Researcher: The target is a DUF4019 domain-containing protein from Betaproteobacteria.

Target sequence: MSARAGRRAALAALLAWALAPAAQAQDPRASQAQEQARGWLAFVDRLDADGSYRAAGAKFREALTPDRWRAALTRVRRPFDETQQRAVQSTKLVRKVPGQPEGDYALVGFRTSWAKKAVGRELVTLEHEGGRWRVIGYVIQ

Starting minibinder: DEELERLEEIIEIAKEILFKFFDKNEDEDDSMFSPENLKEMEELLMEKAEEKGLNVSEAFAKEIVDNMPPFLLIL

Computed backbone of the complex, before any changes:
Amino acid sequence: MSARAGRRAALAALLAWALAPAAQAQDPRASQAQEQARGWLAFVDRLDADGSYRAAGAKFREALTPDRWRAALTRVRRPFDETQQRAVQSTKLVRKVPGQPEGDYALVGFRTSWAKKAVGRELVTLEHEGGRWRVIGYVIQ
Amino acid sequence: DEELERLEEIIEIAKEILFKFFDKNEDEDDSMFSPENLKEMEELLMEKAEEKGLNVSEAFAKEIVDNMPPFLLIL
Repeated sequence: MSARAGRRAALAALLAWALAPAAQAQDPRASQAQEQARGWLAFVDRLDADGSYRAAGAKFREALTPDRWRAALTRVRRPFDETQQRAVQSTKLVRKVPGQPEGDYALVGFRTSWAKKAVGRELVTLEHEGGRWRVIGYVIQ
Repeated sequence: DEELERLEEIIEIAKEILFKFFDKNEDEDDSMFSPENLKEMEELLMEKAEEKGLNVSEAFAKEIVDNMPPFLLIL
């Protein structure tokens, strides 16, 4: 829900702060992670394997070769066809993800529809490295 | 063939579990991947796989859970 656009209002319990500057602010890091996840997903939506690979973080590239990523992206996303809507469901900032050193990670969950898959879930995992969020994982269901 | 289909089913169960724990932890704390939650994910994976007639060893369940979430996208 866009906080500035939705202020009148009695949109759910979320709007308990609607009329005052006391609206709860989302952590700026969460907003930045969401923006970076959407930017990366734009490559994925076009099946741009090279672009998404170059934009990903070091851990993504350590886990996958370019050819293996291209194969996986094509196999998983081509059957869904065009992305129609994507909404952030929630974002979690965590210090640990399985199998990796302690660090600054974000998990951005989306609810998404495509032309050939009416409803699905996406989870993008990002690591904060070198002053910006970079994608290190992608799960789609 | 049959082995690939079994692996795909196991991975789909793992994704369901991942999203279950993602949805469950609404307070932005570090508990989603706590040792306790990882163990619960492993046990749940084995249980749900058995319900579908799939045999998943403890070692294999741990391998799958230890590679959440960065690496499940391969399938």

All structures and binding effects discussed here are computed, not measured.

What does Phe19Tyr + Glu28Gln + Met68Arg do to the binder?

Modeller: It performs about like the starting design in silico, so that remains our reference. Phe19, in the binder's first helix, lies against target strand residues Arg121, Glu122, Leu123, Val139 and Gln141. Tyrosine keeps most of this packing and adds hydrogen bonds to the target backbone, though the pose shifts. Gln28 and Arg68 only graze the target.

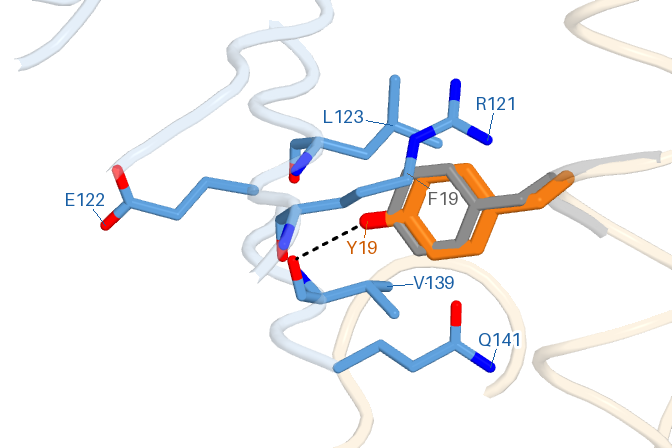
Phe19Tyr beside target Arg121, Leu123 and Val139, with the old side chain gray, the new one orange and target residues blue. Only one of the repeated predictions is pictured each time, with dashes for its possible hydrogen bonds; the text goes by what most predictions agree on, which may be fewer bonds.

Researcher: And Glu16Asp + Phe22Glu + Phe71Ile?

Modeller: Predicted binding is essentially unchanged. Phe22, also in the first helix, covers target Leu107, Gly109 and Leu123. Glutamate gives that up for a hydrogen bond to target Ser90 and a salt bridge to Arg121. Asp16 bonds to target Gln141, and Ile71 extends its packing to target Phe60, Leu64 and Ile136. Gains and losses may cancel.

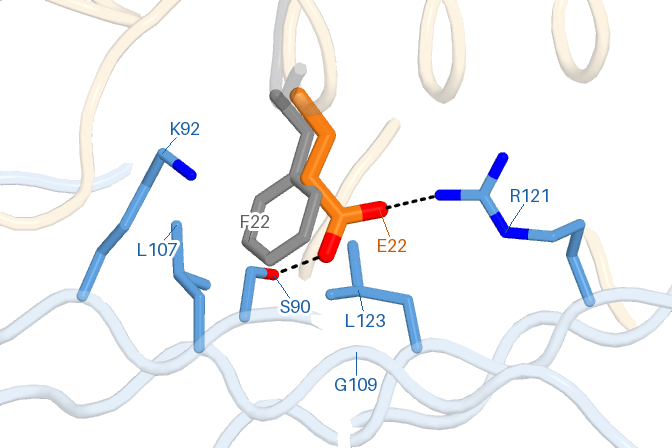
Phe22Glu among target Ser90, Lys92, Leu107 and Arg121.

Researcher: What about Phe19Tyr + Phe22Tyr + Ile74Gly?

Modeller: That mutant underperforms in silico. Both tyrosines hydrogen-bond to the target backbone, but Tyr19 loses target Glu122 and Val139, and glycine in the binder's tail gives up Ile74's contact with target Leu64. The new bonds may not repay the lost packing.

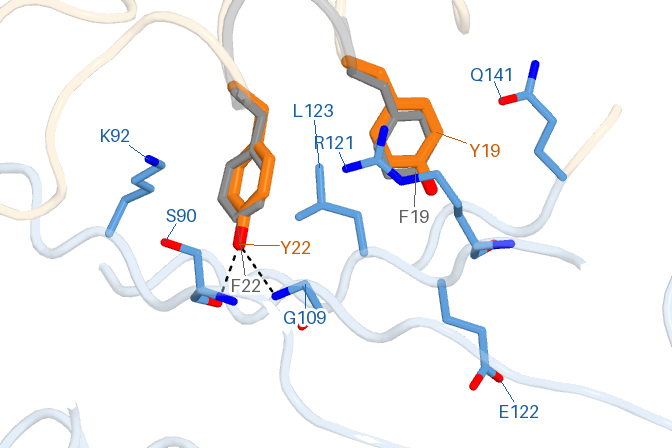
Phe22Tyr and Phe19Tyr near target Ser90, Gly109, Arg121 and Leu123.

Researcher: How does Glu26Ala + Leu38Tyr + Leu73Lys fare?

Modeller: It is predicted to weaken binding. Tyr38 settles against target Pro98 and Ala26 contributes little. In the tail, Lys73 loses leucine's contact with target Val139, and the neighboring Ile74 leaves target Leu64. A loosened tail is one possible cause.

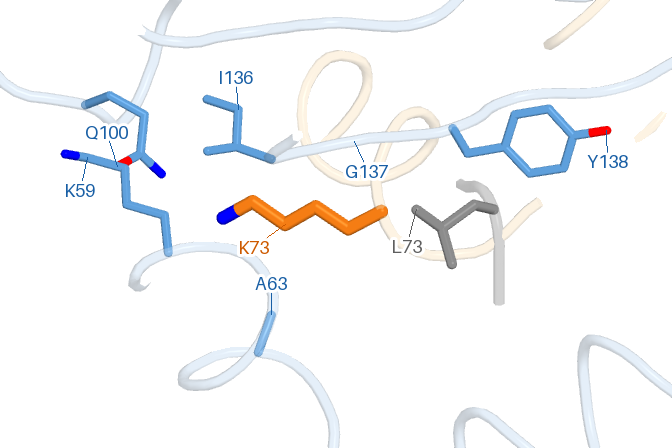
Leu73Lys near target Ala63 and Tyr138, with the old binder laid onto the new pose.

Researcher: Take Phe19Tyr + Glu28Asp + Phe33Arg.

Modeller: This is computed to be strongly unfavorable, and there is no reliable bound structure to inspect. In the reference, Phe33 of the second helix rests on target Val97, Pro98 and Leu107. A charged arginine plausibly suits that hydrophobic patch poorly, but its effect isn't isolated.

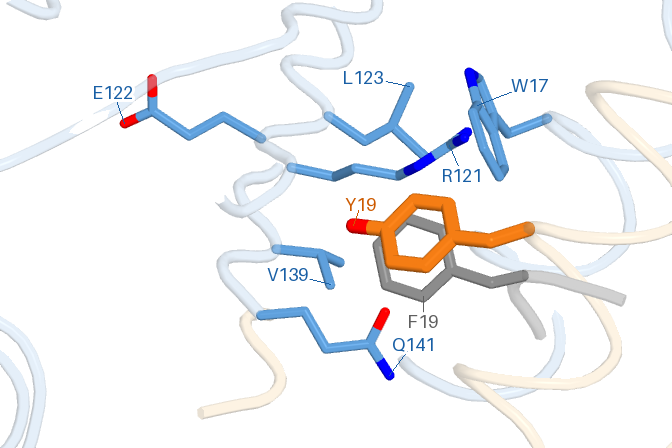
Phe19Tyr with target Arg121, Leu123, Val139 and Gln141.

Researcher: What happens with Phe22Leu + Glu28Lys + Asp30Ser?

Modeller: Little changes in predicted binding. Leucine keeps hydrophobic contact with target Leu107 and Leu123, so position 22 apparently needs no ring. Ser30 drops aspartate's contacts with target Val94 and Arg95, while binder Asp23 gains a hydrogen bond to target Ser90. Position 28 stays clear of the target.

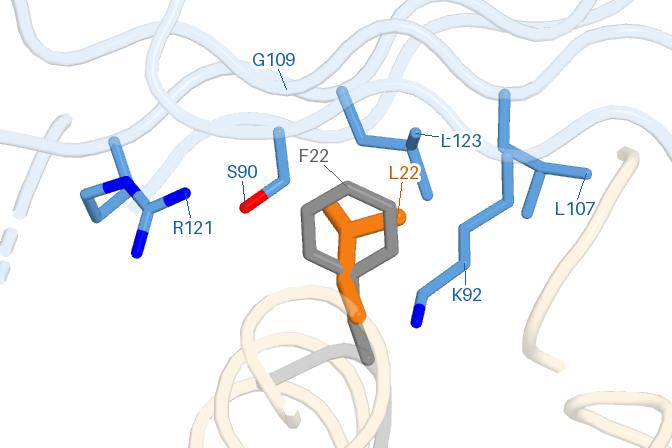
Phe22Leu against target Ser90, Leu107 and Leu123.

Researcher: And Glu9Lys + Pro69Ala + Ile74Ala?

Modeller: It ties with the reference in silico. Position 9 makes no lasting contact with either charge. Ala69 touches target Pro98 and, having the amide hydrogen that proline lacks, can offer a backbone hydrogen bond to target Thr125. Ala74 still reaches target Leu64, so a methyl group seems sufficient.

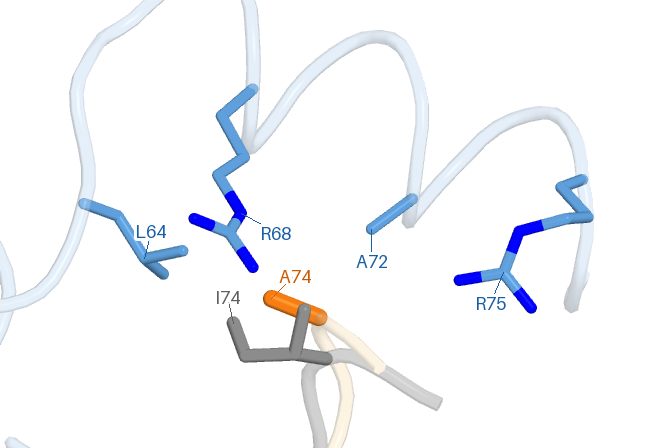
Ile74Ala near target Leu64, Arg68 and Ala72.

Researcher: How about Lys15Leu + Leu18Arg + Phe19Leu?

Modeller: That is expected to hurt badly. Lys15 lay along target Val139 and Gln141 and bonded to the Ile140 backbone, all of which leucine loses. Arg18 abandons target Leu123 and Val139, and Leu19 keeps only Arg121 and Gln141. The first helix probably loses too much of its hydrophobic footing at once.

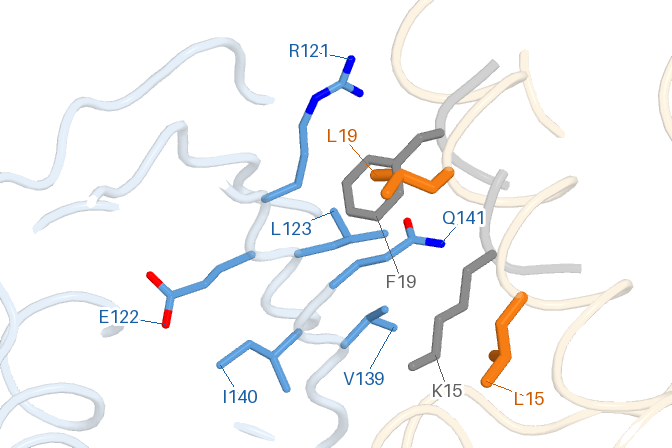
Phe19Leu and Lys15Leu by target Arg121, Leu123, Val139 and Gln141.

Researcher: What comes of Lys15Ser + Asp23Glu + Leu72His?

Modeller: The set is computed to be neutral. Serine also loses the bond to target Ile140, which suggests Lys15 is dispensable. Glu23 preserves the salt bridge to target Arg121, though not the hydrogen bond to Gln89. His72, like leucine, only brushes target Val139.

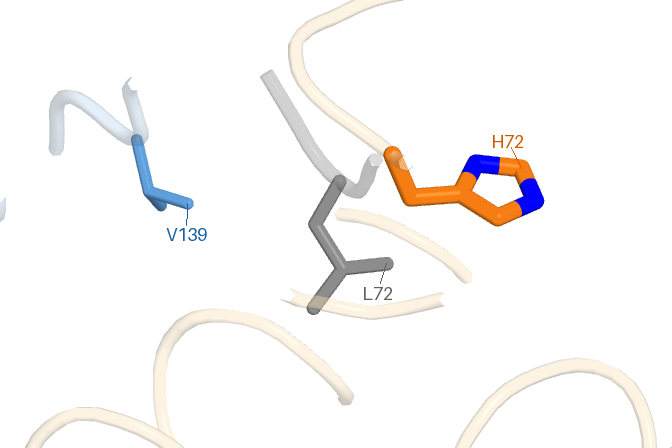
Leu72His next to target Val139.

Researcher: And Glu28Gln + Leu73Phe + Ile74Ala?

Modeller: No real difference is predicted. Gln28 stays off the target, Phe73 trades packing on target Val139 for glancing contacts, and Ala74 only skims target Leu64. The tail can evidently loosen without a penalty, so that alone hardly explains the Lys73 mutant.

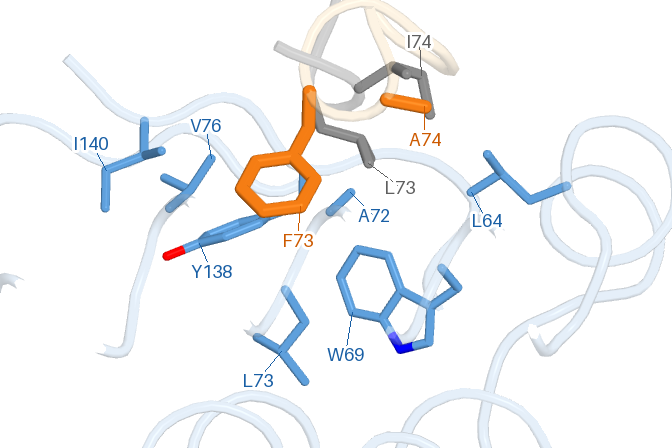
Leu73Phe and Ile74Ala near target Leu64, Trp69, Ala72 and Tyr138.

Researcher: What does Glu8Ile + Glu12Ile + Phe19Tyr give?

Modeller: Weaker predicted binding. The isoleucines contact nothing, whereas Glu8 formed a salt bridge with target Arg75 and Glu12 had a backbone hydrogen bond with target Gln141. Tyr19 keeps most of its packing. The lost polar contacts may be responsible, though the tyrosine could contribute.

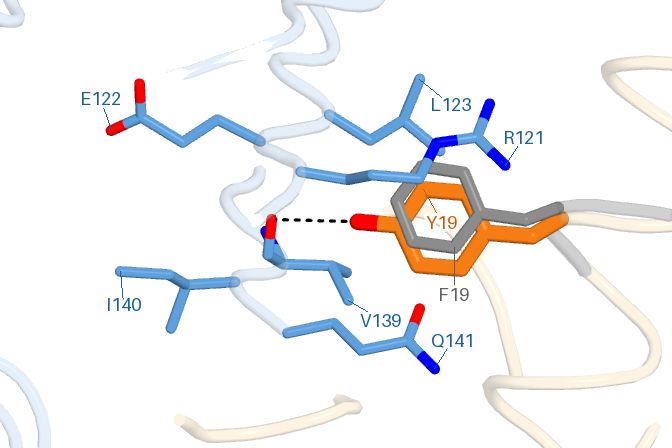
Phe19Tyr among target Arg121, Leu123, Val139 and Gln141.

Researcher: Consider Phe22Asp + Asn25Trp + Glu26Gln.

Modeller: It matches the reference in silico. Asp22 exchanges the ring's packing for salt bridges to target Lys92 and Arg121 and a hydrogen bond to Ser90. As with glutamate, the basic rim of this patch seems to compensate an acid. Trp25 and Gln26 merely graze target Lys92.

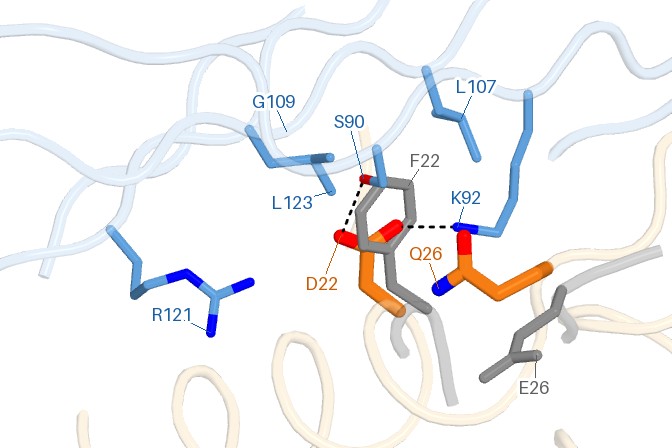
Phe22Asp and Glu26Gln near target Ser90, Lys92 and Arg121.

Researcher: And Phe19Tyr + Phe22Tyr + Leu38Gly?

Modeller: This one underperforms by a wide margin in silico. The tyrosines again bond to the target backbone, and Tyr19 again loses target Val139. Leu38 had only a faint contact with target Pro98, so the contacts don't explain the size of the drop. Glycine might destabilize the binder's third helix.

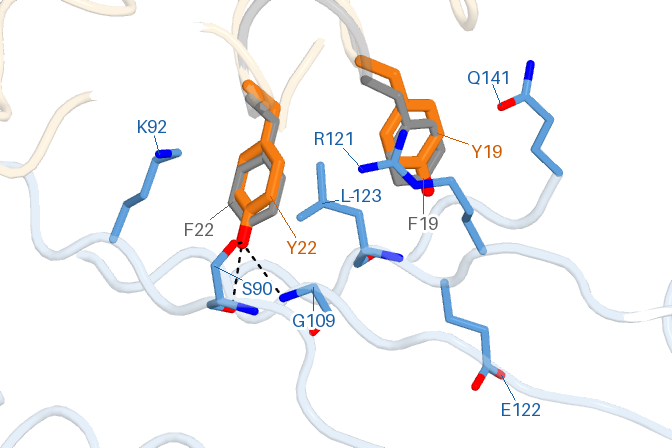
Phe22Tyr and Phe19Tyr beside target Ser90, Lys92, Arg121 and Leu123.

Researcher: What about Phe19Arg + Asp30Lys + Pro69Asp?

Modeller: It is predicted to weaken binding sharply, leaving no trustworthy pose. Judging from the reference, Arg19 would sit beside target Arg121, Lys30 beside Arg95, and Asp69 near the hydrophobic Pro98 and Leu107. Charge repulsion or a buried charge could each be to blame.

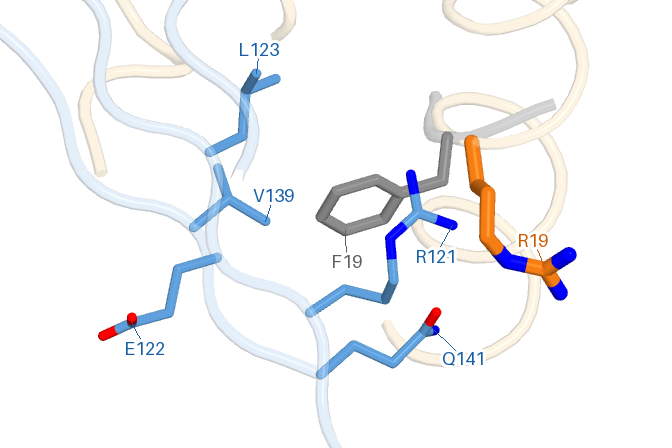
Phe19Arg laid onto the earlier design's pose, near target Arg121, Leu123 and Val139.

Researcher: How does Asp1Ser + Pro70Phe + Ile74Ala do?

Modeller: It outperforms the reference in silico and takes its place, so all three changes carry forward. Pro70, in the fourth helix, hardly reached the target. Phenylalanine nestles against target Val97, Gln100 and Ile136, and its backbone hydrogen-bonds with that of target Tyr138. Ser1 touches nothing, and Ala74, already seen in neutral mutants, keeps target Leu64. Phe70 is thus the likeliest contributor, although it isn't tested alone.

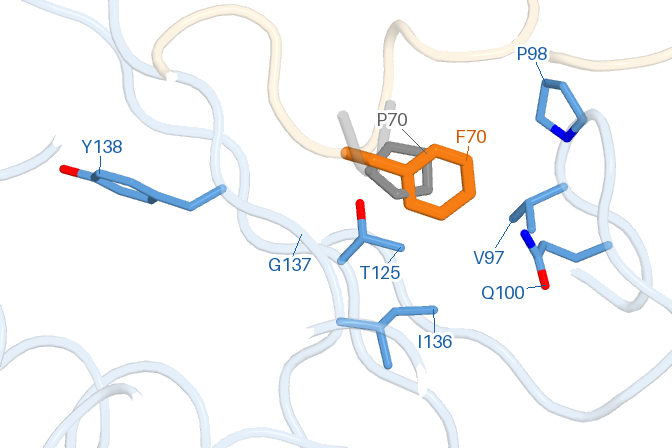
Pro70Phe among target Val97, Gln100, Ile136 and Tyr138.

Researcher: On that reference, what of Phe19Tyr + Asp23Ser + Glu28Phe?

Modeller: It is computed to be highly unfavorable, and no dependable pose emerges. Serine cannot keep Asp23's salt bridge to target Arg121, the residue that Phe19 also leans on. Disturbing both may matter, as might a hydrophobic ring on the loop at 28.

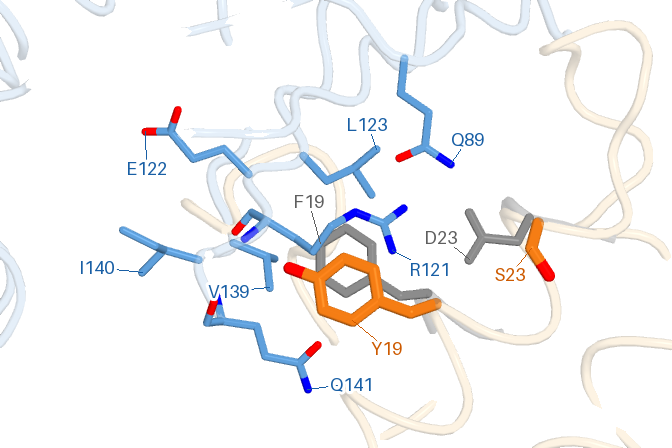
Phe19Tyr and Asp23Ser laid onto the earlier design's pose, near target Gln89, Arg121 and Leu123.

Researcher: And Phe19Gln + Phe70Val + Ala74Ile?

Modeller: That is expected to hurt severely, and the binder's placement is too uncertain to read contacts. Ile74 merely restores the starting residue. More likely the cost comes from removing the ring on target Leu123, the ring on target Val97 and Ile136, or both.

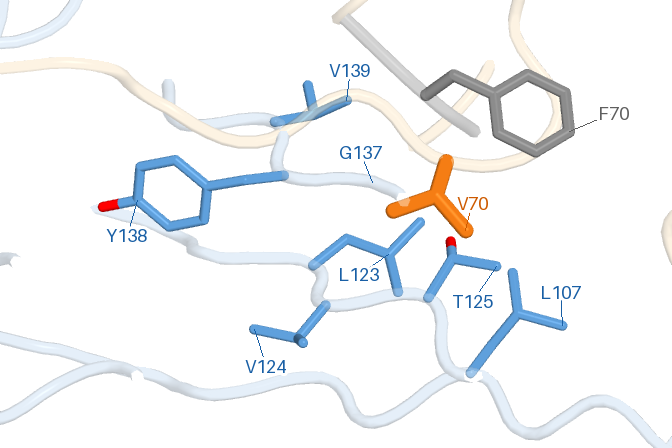
Phe70Val laid onto the earlier design's pose, near target Thr125, Gly137 and Tyr138.

Researcher: What about Phe19Leu + Asp27Glu + Phe70Tyr?

Modeller: Predicted binding holds level. Leu19 retains target Arg121, Leu123 and Gln141, so leucine seems workable here. Glu27 loses a salt bridge to target Lys92, and Tyr70 keeps only target Gln100. Binder Asp29 picks up target Lys92 and the Leu93 backbone, perhaps compensating, but the contacts don't fully explain the tie.

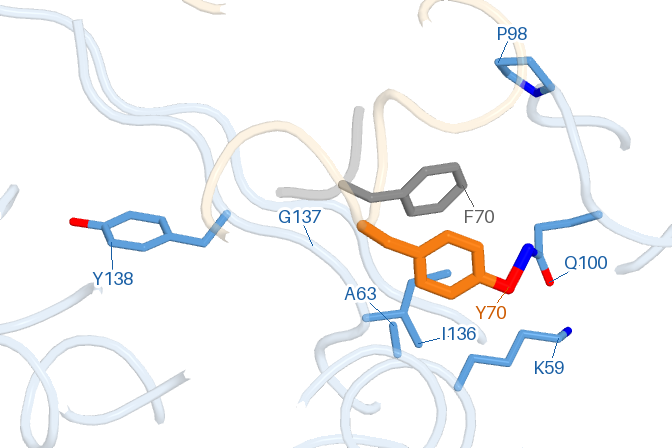
Phe70Tyr near target Gln100, Ile136 and Tyr138.

Researcher: And Asp30Glu + Asp66Asn + Leu73Asp?

Modeller: This set is predicted to strengthen binding and becomes the reference. Asp30 touched only target Val94, while the longer glutamate also lies on Arg95 and hydrogen-bonds to the backbone of Arg95 and Lys96. Asn66 stays on target Pro98. Asp73 gives up target Ala72 and Tyr138, keeps Val76, and gains a backbone hydrogen bond with Arg75. The added polar contacts may explain the gain, but no single change can claim it.

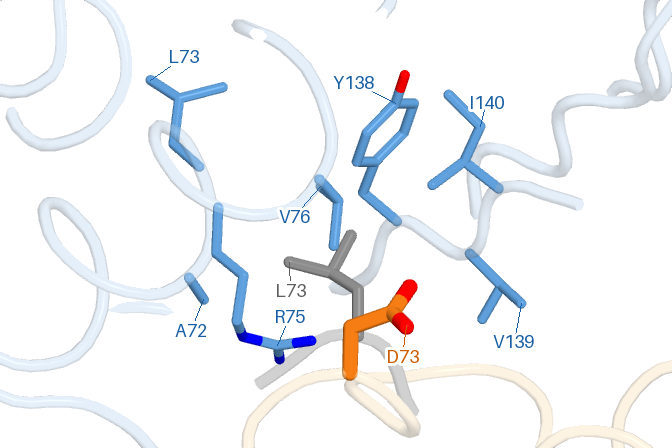
Leu73Asp beside target Ala72, Arg75, Val76 and Tyr138.

Researcher: Which design comes out best overall?

Modeller: That one, which outperforms the start in silico and has a confidently modelled interface. It carries Asp1Ser + Asp30Glu + Asp66Asn + Pro70Phe + Leu73Asp + Ile74Ala.

Final sequence: SEELERLEEIIEIAKEILFKFFDKNEDEDESMFSPENLKEMEELLMEKAEEKGLNVSEAFAKEIVNNMPFFLDAL

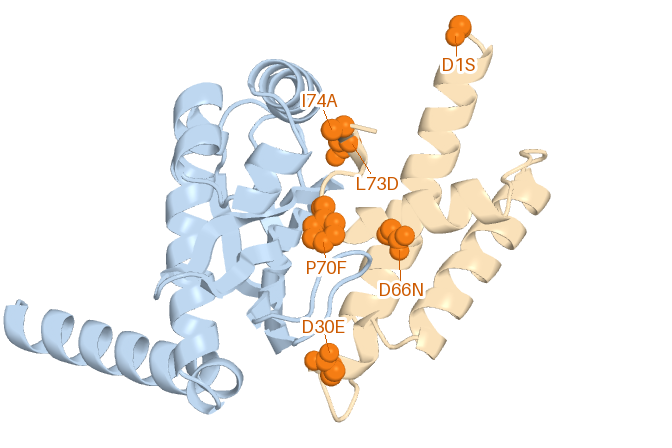
The whole final complex, with the target pale blue, the binder pale orange and side chains that differ from the start as orange spheres.

Researcher: So what does this target want from a binder?

Modeller: The predictions favor hydrophobic cover over its strands, edged with polar contacts. Binder Leu18 and Phe19 cover target Leu123 and its neighbors, Phe33 sits on target Val97, Pro98 and Leu107, and Phe70 and Phe71 gather around target Ile136. Position 70 appears to suit an aromatic ring, and 19 phenylalanine or leucine. Position 22 is more forgiving, accepting phenylalanine, leucine or an acid that reaches target Arg121.

Around that core, the models favor an acid at 23 for target Arg121, glutamate at 30 along the target's Arg95 loop, and aspartate at 73 near target Arg75. Alanine is enough at 74.

They argue against arginine at 18, 19 or 33, glycine at 38, and hydrophobic replacements for Glu8 and Glu12. Tyrosine at 19 never appears in an improved mutant, despite its extra hydrogen bonds. Since every change comes in a group, each of these preferences is an inference.